# Side Chains at the Interface of a Minibinder and a Pseudomonadota Endonuclease

The target is an endonuclease from Pseudomonadota, possibly a single domain of it: MNKTTQNHARENRLNPTVPEKLIWQKILSRKQTGYKFLRQHPIGHYIPDFYCRELKLIIEIDGDSHCLQEDYDITRTTYFQSRSLRVLRFTNRDVLYNIEGVEQLLLQEIANIKNRF

The starting binder is a minibinder of 88 residues: MEELRERVRKKAESILKFAEEDVKELVEYGDDSPEEILEDVLYQGEAYMKIEFGHLEELGFEEEYKVVKEEEKKLLKRIRELVKREVQ

Predicted complex (target, then binder):
């Protein structure tokens, strides 16, 4: 990735997208799940969209162009998994057009985490 | 050096702008104490600066990294003022 493309992507990480604002407002903020999620909380050299320290859970909202970044996404996920962090991914379309399904899957993942510990 | 300083200041302003929006929401929600809000936002500011410019220290560009640390110190001071203002 050249410097111009890299700088542009870094600036976009500081401005949440509409789907990221929606999942935050509808599901994650105010401890609506029963757990505190942090927005844009850096871990190592990566900045996950949302992170819950207690659950060791990262939530990522992937845009339509994520397939052009597959190697980066694999390296990113491998890094998080090596630190015992779980990654749950949703697409922009999932959040925008099926927010209830996103909530159901998230709550199921939280329940799965709780049952293992 | 002047180009670096301008780039660092621009990044610091972007970080502060995001922090302001985030702090306003967190205060409005009322779930976090002022101390929790401050700790989280200060960590974010430092981490963003390290992600963007930390390679300068790692590669031994000491004069350049001194500029980064000067601007980081100003950013963190502005974050403390921001949180104090918003939590009253």
């Amino acid at each position: 990735m050249n410097k111009t493309t890299q700088n542009h992507a870094r600036e976009n990480r500081l401005n949440p997208t509409v789907p990221e604002k929606l999942i935050w407002q509808k599901i994650l903020s105010r401890k609506q799940t029963g757990y505190k999620f942090l927005r844009q909380h850096p871990i190592g050299h990566y900045i996950p969209d949302f992170y819950c320290r207690e659950l060791k859970l990262i939530i990522e909202i992937d845009g339509d162009s994520h397939c052009l970044q597959e190697d980066y996404d694999i390296t990113r996920t491998t890094y998080f998994q090596s630190r015992s962090l779980r990654v749950l991914r949703f697409t922009n379309r999932d959040v925008l057009y099926n927010i209830e399904g996103v909530e159901q899957l998230l709550l199921q993942e939280i329940a799965n985490i709780k049952n293992r510990f | 050096m002047e180009e670096l300083r301008e780039r660092v200041r621009k990044k610091a302003e972007s970080i502060l702008k995001f922090a302001e929006e985030d702090v306003k929401e967190l205060v409005e929600y009322g779930d976090d104490s002022p101390e929790e809000i401050l700790e989280d936002v200060l960590y974010q500011g430092e981490a963003y600066m390290k992600i963007e410019f930390g390679h300068l220290e790692e590669l031994g560009f000491e004069e350049e990294y001194k500029v980064v640390k000067e601007e980081e110190k100003k950013l963190l001071k502005r974050i403390r003022e921001l949180v104090k203002r918003e939590v009253q």

The structures and binding effects described here are all computed estimates, and only experiments could confirm them.

## Helix 2 beside Lys36

The first step introduced a single mutation, Asp40Ile, on the binder's helix 2. Our calculations indicated that Asp40Ile strongly favored complex formation with the target, so it was carried into the parent sequence. Asp40 had formed a salt bridge with the target's Lys36. Ile40 gave that up and made only slight contact with Lys36, Leu38 and His41 of the target. The binder's Asp32 also paired with Lys36, so the lost charge may have been partly redundant, while a greasy side chain may have suited this spot better. The light contacts do not account for the full size of the predicted gain.

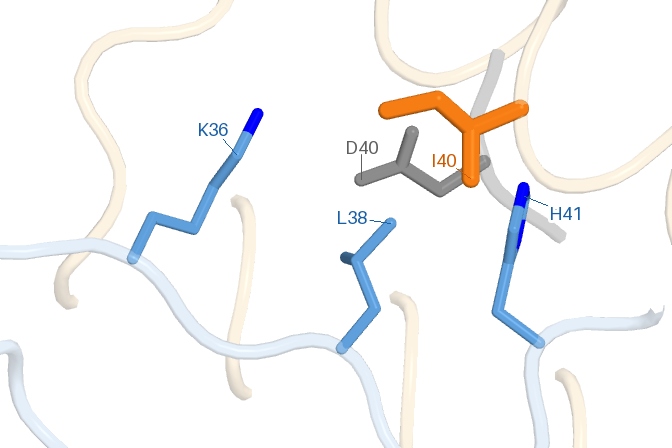
Asp40Ile near the target's Lys36, Leu38 and His41, with the old side chain in gray, the new one in orange and the target's residues in blue. Only one of the repeated predictions is pictured each time, with dashes for its possible hydrogen bonds; the discussion ignores those that don't recur across predictions.

## Helix 1 near Arg39 and helix 2 near Pro42

The second step combined Arg7Lys and Asp22Gln, both on helix 1. The affinity conferred by the pair was predicted to exceed that of the parent sequence, and both mutations were kept. Residue 7 had no steady contact with the target before or after. At position 22, the salt bridge between Asp22 and the target's Arg39 gave way to a hydrogen bond from the Gln22 side chain to the backbone of Arg39. Nearby, the binder's Glu28 gained a salt bridge with the target's Arg30. A neutral, polar side chain evidently could serve at position 22, perhaps because Glu25 still supplied negative charge to Arg39. The two mutations were not tested apart, so the gain belongs to the pair.

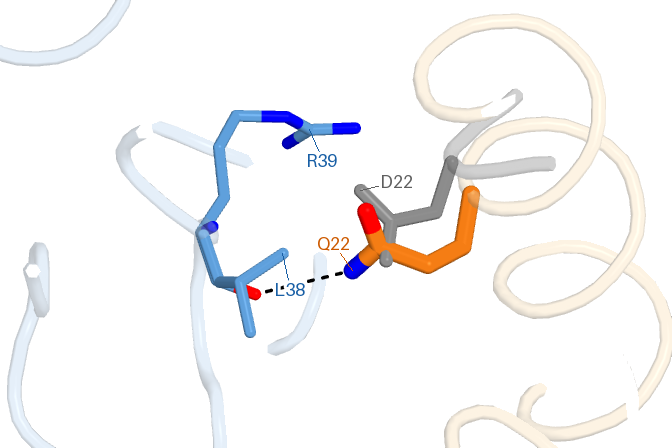
Asp22Gln on helix 1, drawn with the target's Leu38 and Arg39.

The next step paired Lys11Gln on helix 1 with Gln44Trp on helix 2. The interface with the target after these mutations was plausibly much less stable, and the parent sequence stayed unchanged. Lys11 had only grazed the target's Glu11 and Asn12, and Gln11 held no steady contact. Gln44 had formed a hydrogen bond with His41 and packed against Pro42. Trp44 kept the hydrogen bond but lost the packing. Around Arg39, the salt bridge from Glu21, the hydrogen bond from Gln22 and the packing of Phe18 all disappeared. The bulk of tryptophan may have disturbed the fit, but the two mutations cannot be separated.

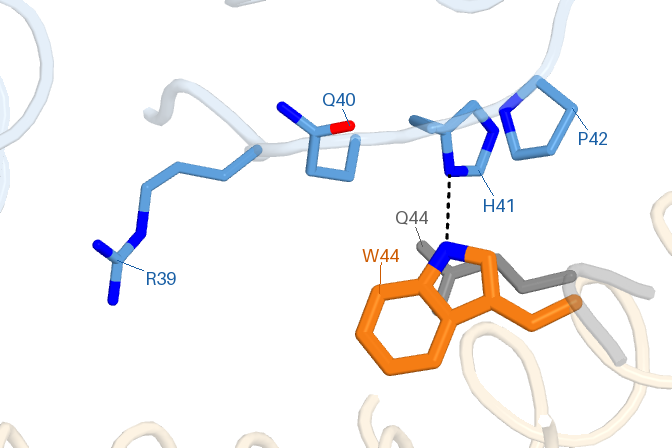
Gln44Trp on helix 2, with the target's Arg39, Gln40, His41 and Pro42.

Tyr29Trp on helix 1 and Tyr48Phe on helix 2 were then introduced together. Affinity after this double mutation was predicted to stand about level with that of the parent sequence, which was retained. Tyr29 had packed against Trp24, Arg30, Lys31 and Lys36 of the target, and its side chain had hydrogen-bonded to the backbone of Phe37. Trp29 lay against Trp24, Ser29 and Arg30 instead. Phe48 kept Tyr48's packing on Leu14, Pro42 and Ile47 but lost its hydrogen bond to the backbone of Gln40. Both replacements were aromatic, which may be why the losses were tolerated.

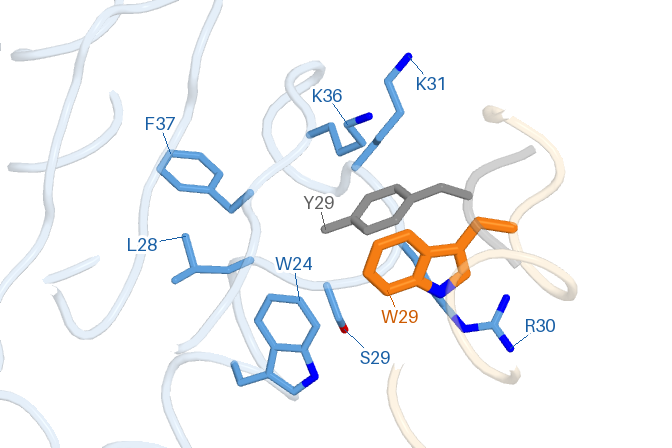
Tyr29Trp on helix 1, surrounded by the target's Trp24, Leu28, Ser29, Arg30, Lys31, Lys36 and Phe37.

## Charged and polar side chains around Arg39 and Lys36

The following step joined Glu21Gln on helix 1 to Glu52Asn on helix 2. When both were introduced into the parent sequence, predicted binding to the target declined, and neither was adopted. Glu21 had formed a salt bridge with the target's Arg39, whereas Gln21 made only passing contact with it. Phe18 also lost its packing on Arg39. Glu52 had barely met Asn12 of the target, and Asn52 made no steady contact. Losing a negative charge opposite Arg39 is a plausible cause, though the change at position 52 could have contributed too.

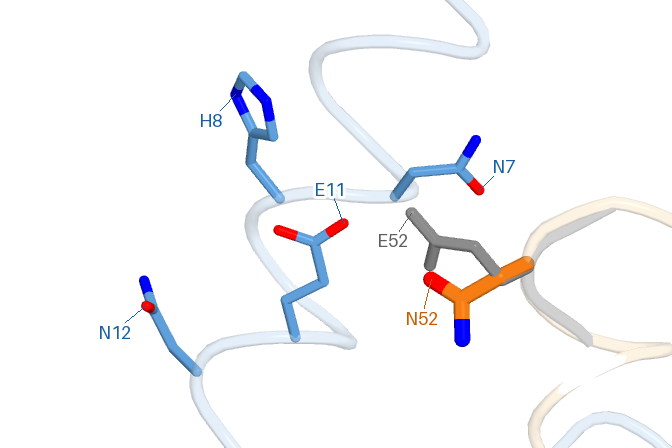
Glu52Asn on helix 2, near the target's Asn7, His8, Glu11 and Asn12.

Asp32Gln, in the loop between the helices, came alone. Against the parent sequence, it likely lost on binding, and Asp32 was retained. Asp32 had formed a salt bridge with the target's Lys36. Gln32 still packed against that lysine, and the neighboring Asp31 formed a new salt bridge with it. That substitute pairing apparently did not make up for the change. The likely reason is that glutamine, being neutral, cannot balance the positive charge of lysine as aspartate does.

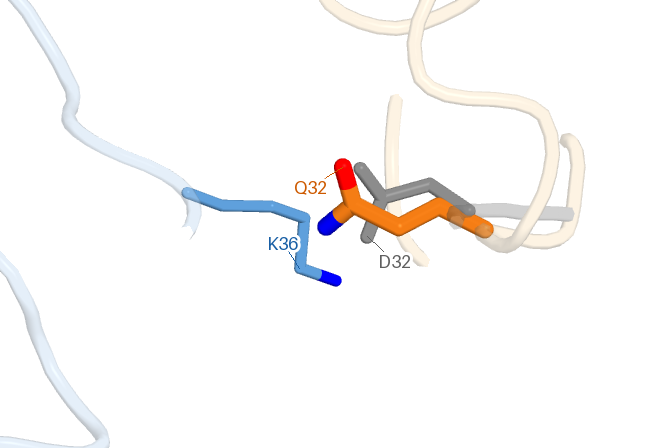
Asp32Gln in the binder's loop, facing the target's Lys36.

Gln22Arg on helix 1 was next combined with Glu52Asp on helix 2. Our calculations indicated that the combination strongly disfavored complex formation with the target, so the parent sequence carried on without it. Arg22 kept the side-chain hydrogen bond to the backbone of Arg39 and even packed against that residue. It also placed one positive charge close to another, and that repulsion probably weakened the interface. Asp52 touched Asn12 as lightly as Glu52 had, but its share of the effect was not isolated.

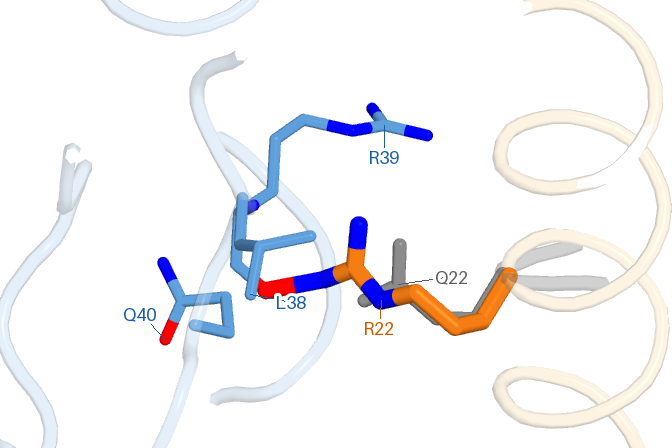
Gln22Arg on helix 1, beside the target's Leu38, Arg39 and Gln40.

## Tyr48 and Tyr43 on helix 2

Tyr48Phe was now tested by itself. The affinity conferred by this mutation was predicted to roughly equal that of the parent sequence, and Tyr48 stayed in place. Phenylalanine lacks tyrosine's hydroxyl group, and the hydrogen bond to the backbone of Gln40 vanished with it. The packing on the target's Leu14, Pro42 and Ile47 remained. This suggests that the aromatic ring mattered more here than the hydrogen bond.

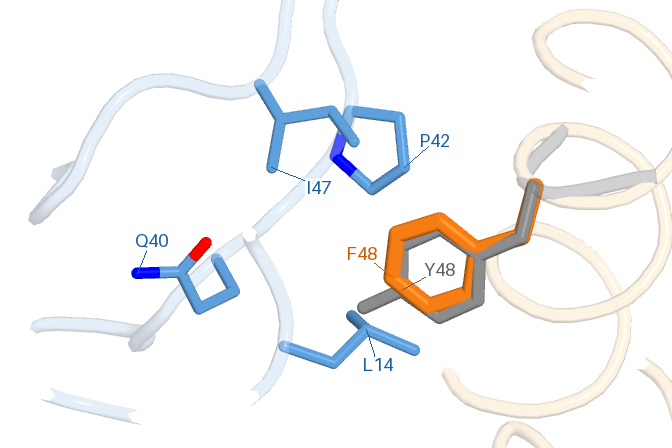
Tyr48Phe on helix 2, among the target's Leu14, Gln40, Pro42 and Ile47.

Another step brought together Glu25Asp on helix 1 and Tyr43Ser on helix 2. The interface with the target after these two mutations was plausibly less stable, and the parent sequence was left alone. Asp25 preserved both the packing on Trp24 and the salt bridge with Arg39. Tyr43 had packed against His41 and Pro42 and hydrogen-bonded through its side chain to the backbone of Pro42. Ser43 kept no steady contact with the target. Glu28 also lost its salt bridge with Arg30. The contacts point toward the small serine, which cannot replace an aromatic ring, but neither mutation was tested alone.

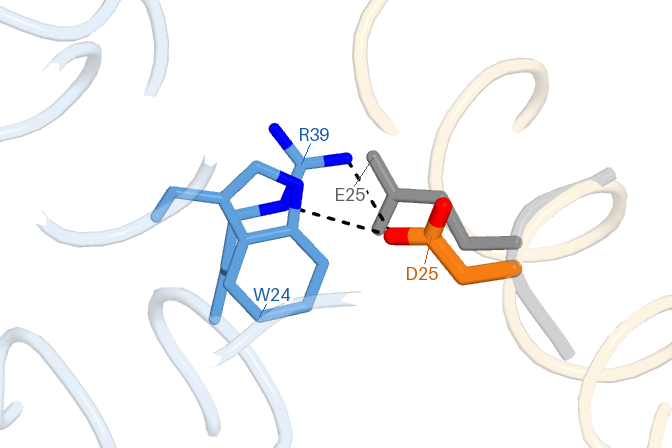
Glu25Asp on helix 1, near the target's Trp24 and Arg39.

## Position 25 on helix 1

Glu25Tyr examined position 25 on its own. Affinity after this mutation was predicted to stand far below that of the parent sequence, and Glu25 was kept. Tyr25 still packed against the target's Trp24, and its side chain gained a hydrogen bond to the backbone of Arg30. The salt bridge with Arg39 was gone. So were Gln22's hydrogen bond to the Arg39 backbone and Glu28's packing on Arg30. Aromatic contact with Trp24 apparently could not replace the negative charge facing Arg39.

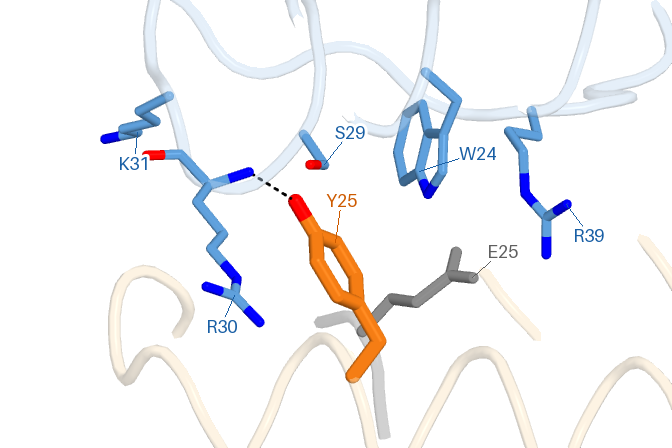
Glu25Tyr on helix 1, with the target's Trp24, Ser29, Arg30, Lys31 and Arg39.

Glu21Lys and Glu25Phe then altered two acidic positions of helix 1 at once. When the pair was introduced into the parent sequence, predicted binding to the target declined sharply, and both glutamates stayed. Each had formed a salt bridge with the target's Arg39. The modelled placement of the variant was too uncertain for its new contacts to be read. Even so, the mutations removed two negative charges and added a positive one near an arginine, a likely source of the loss. Their separate effects remain unknown.

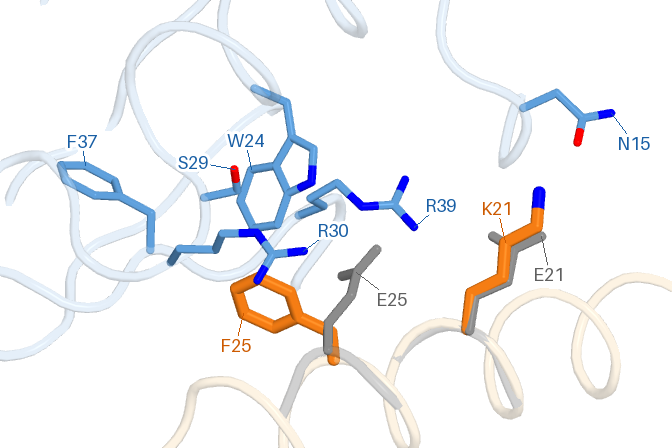
Glu21Lys and Glu25Phe laid onto the earlier design's pose, with the target's Asn15, Trp24, Ser29, Arg30, Phe37 and Arg39.

## Phe18 and the far part of helix 2

The next pair was Phe18Leu on helix 1 and Ile51Tyr on helix 2. Against the parent sequence, this pair likely lost on binding by a wide margin, and it was set aside. Phe18 had packed against Leu14, Arg39 and Gln40 of the target, but Leu18 reached only Leu14. Ile51 had packed against His45 and Ile47, while Tyr51 kept only His45. The binder also shifted in its modelled position, and Glu21's salt bridge with Arg39 was lost. A smaller side chain at 18 and a bulkier one at 51 may both have upset the fit, and this step cannot divide the effect.

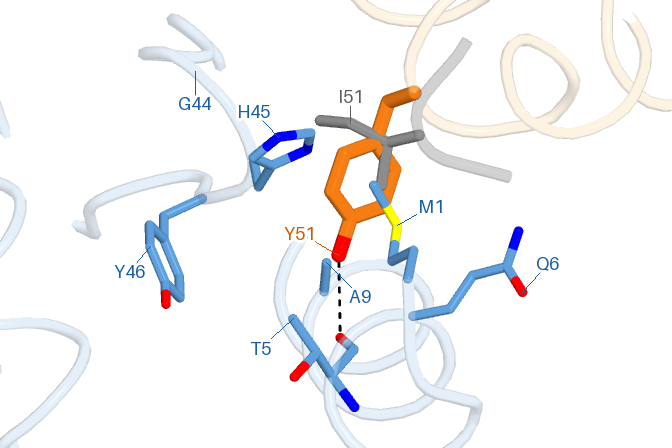
Ile51Tyr on helix 2, near the target's Met1, Thr5, Gln6, Ala9, Gly44, His45 and Tyr46.

Phe18Leu returned, this time with Asp31Glu in the loop. Our calculations indicated that the pair strongly disfavored complex formation with the target, and the parent sequence held its place. Glu31 maintained both the packing and the salt bridge that Asp31 had made with the target's Lys31. Leu18 merely grazed Leu14, and Gln22's hydrogen bond to the backbone of Arg39 was lost. Leucine is smaller than phenylalanine and has no aromatic ring, which may explain the thinner contact. The contacts therefore cast more suspicion on position 18, without proving its role.

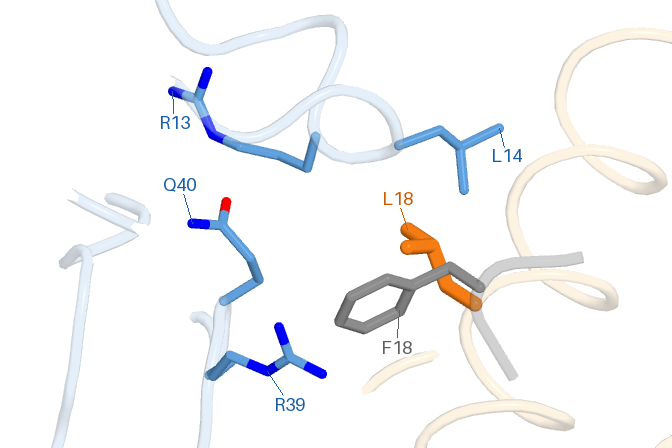
Phe18Leu on helix 1, beside the target's Arg13, Leu14, Arg39 and Gln40.

Two helix 2 mutations followed, Ala47Glu and Ile51Thr. The affinity conferred by them was predicted to trail that of the parent sequence, and neither was taken up. Glu47 still packed against Pro42, as Ala47 had. Ile51 had packed on His45 and Ile47, but Thr51 only brushed Arg10 and Ile47. Threonine is smaller and more polar than isoleucine, so weaker greasy packing is a reasonable explanation. The charge added at position 47 may also have played a part.

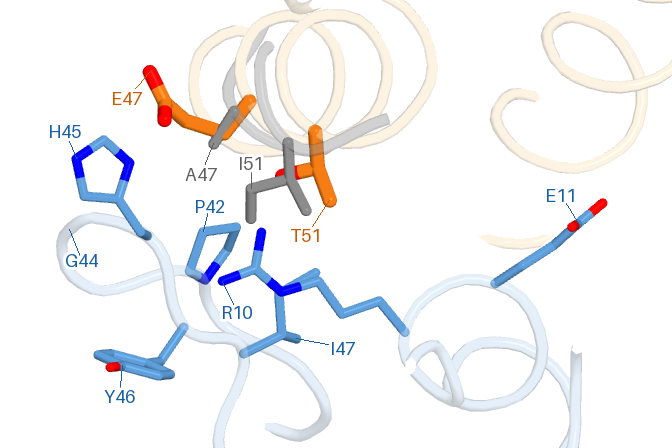
Ala47Glu and Ile51Thr on helix 2, with the target's Arg10, Glu11, Pro42, Gly44, His45, Tyr46 and Ile47.

## Aromatic and edge positions on both helices

Tyr29Trp was next examined alone. The interface with the target after this mutation was plausibly about as stable as before, and Tyr29 remained in the parent sequence. Trp29 packed on the target's Trp24, Ser29 and Arg30, but the hydrogen bond to the backbone of Phe37 and the contacts with Lys31 and Lys36 were lost. Glu21 and Gln22 also lost their contacts with Arg39. Broad aromatic packing may have offset these losses, although the contacts alone would not have foretold so even a result.

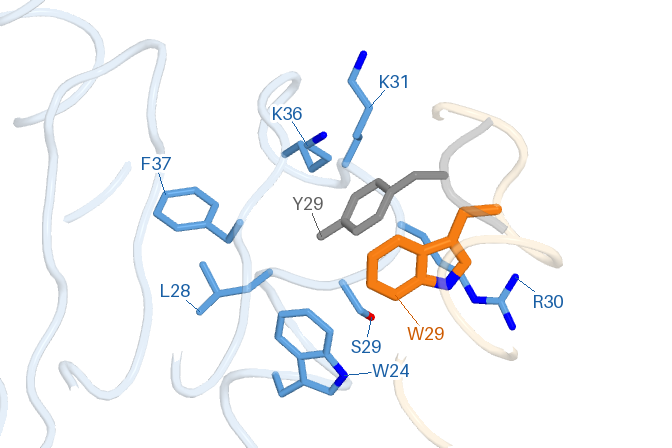
Tyr29Trp as a single mutation, near the target's Trp24, Leu28, Ser29, Arg30, Lys31, Lys36 and Phe37.

Glu28Leu on helix 1 was combined with Tyr48Phe on helix 2. Affinity after this pair was predicted to stand below that of the parent sequence, which went forward unchanged. Glu28 had packed against the target's Arg30 and formed a salt bridge with it, whereas Leu28 had no steady contact. Phe48 kept its packing on Leu14, Pro42 and Ile47 and added Gln40. Since Tyr48Phe alone had been close to neutral, the decline probably came mostly from Glu28Leu, which removed a charge opposite Arg30.

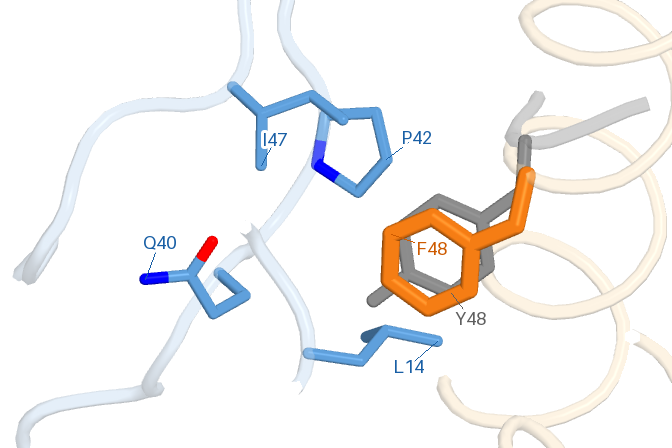
Tyr48Phe, here combined with Glu28Leu, beside the target's Leu14, Gln40, Pro42 and Ile47.

Tyr43Val and Tyr48Leu replaced two aromatic residues of helix 2 together. When they were introduced into the parent sequence, predicted binding to the target declined, and both tyrosines were kept. Val43 still packed on Pro42 but lost His41 and the hydrogen bond to the Pro42 backbone. Leu48 kept Leu14, gained Arg13, and lost Pro42 and Ile47. The modelled position of the binder also shifted. Smaller side chains without rings probably covered this surface less well, though the step does not show which position mattered more.

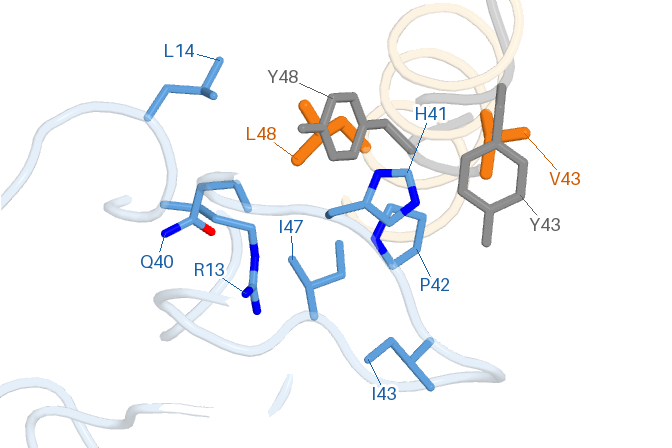
Tyr43Val and Tyr48Leu on helix 2, with the target's Arg13, Leu14, Gln40, His41, Pro42, Ile43 and Ile47.

Glu52His, on helix 2, was tried as a single mutation. Against the parent sequence, it likely lost on binding, and Glu52 stayed. Glu52 had barely touched the target's Asn12, and His52 made no steady contact. Elsewhere, Gln22's hydrogen bond to the backbone of Arg39 disappeared. These small differences do not clearly explain the decline.

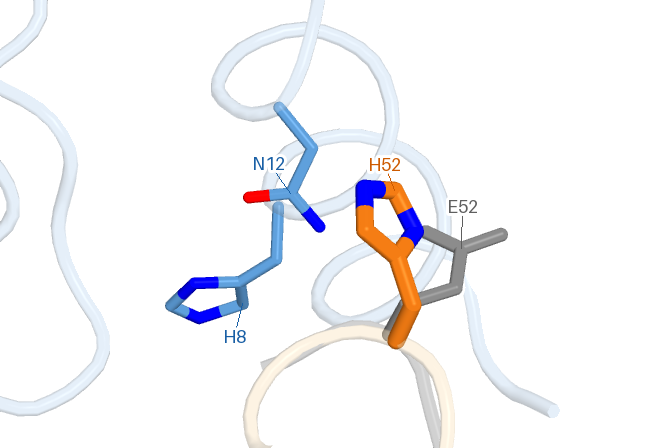
Glu52His on helix 2, near the target's His8 and Asn12.

## The resulting design

The best design overall is the starting sequence with Asp40Ile, Arg7Lys and Asp22Gln, and it is predicted to bind far better than the start: MEELREKVRKKAESILKFAEEQVKELVEYGDDSPEEILEIVLYQGEAYMKIEFGHLEELGFEEEYKVVKEEEKKLLKRIRELVKREVQ

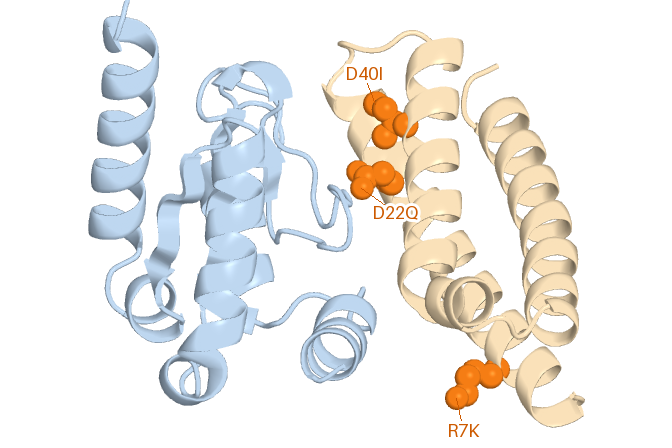
The whole final complex, with the target in pale blue, the binder in pale orange and the side chains that differ from the start as orange spheres.

## What this target wants from a binder

The predictions favor a binder that meets the target's basic patch with acidic side chains and its greasy surface with aromatic ones. On helix 1, Glu25 should stay acidic opposite Arg39, since tyrosine there was costly on its own. Glu21 and Glu28 appear to play similar roles toward Arg39 and Arg30, though with less certainty because they changed only in combinations. In the loop, Asp32 is favored over glutamine for Lys36. More acid is not always better, however: Ile40 was strongly preferred to Asp40, and Gln22 belonged to a favorable pair. Adding positive charge near Arg39 is best avoided.

Position 29 accepts tyrosine or tryptophan, and position 48 accepts tyrosine or phenylalanine, so an aromatic ring seems to be the main need at both. The predictions also favor keeping Phe18, Tyr43 and Ile51, which pack against the target, although every change there came with another mutation. Gln44 and Ala47 are sensible to retain on the same cautious terms. Glu52 is worth keeping as well, even though its faint contacts leave the reason open.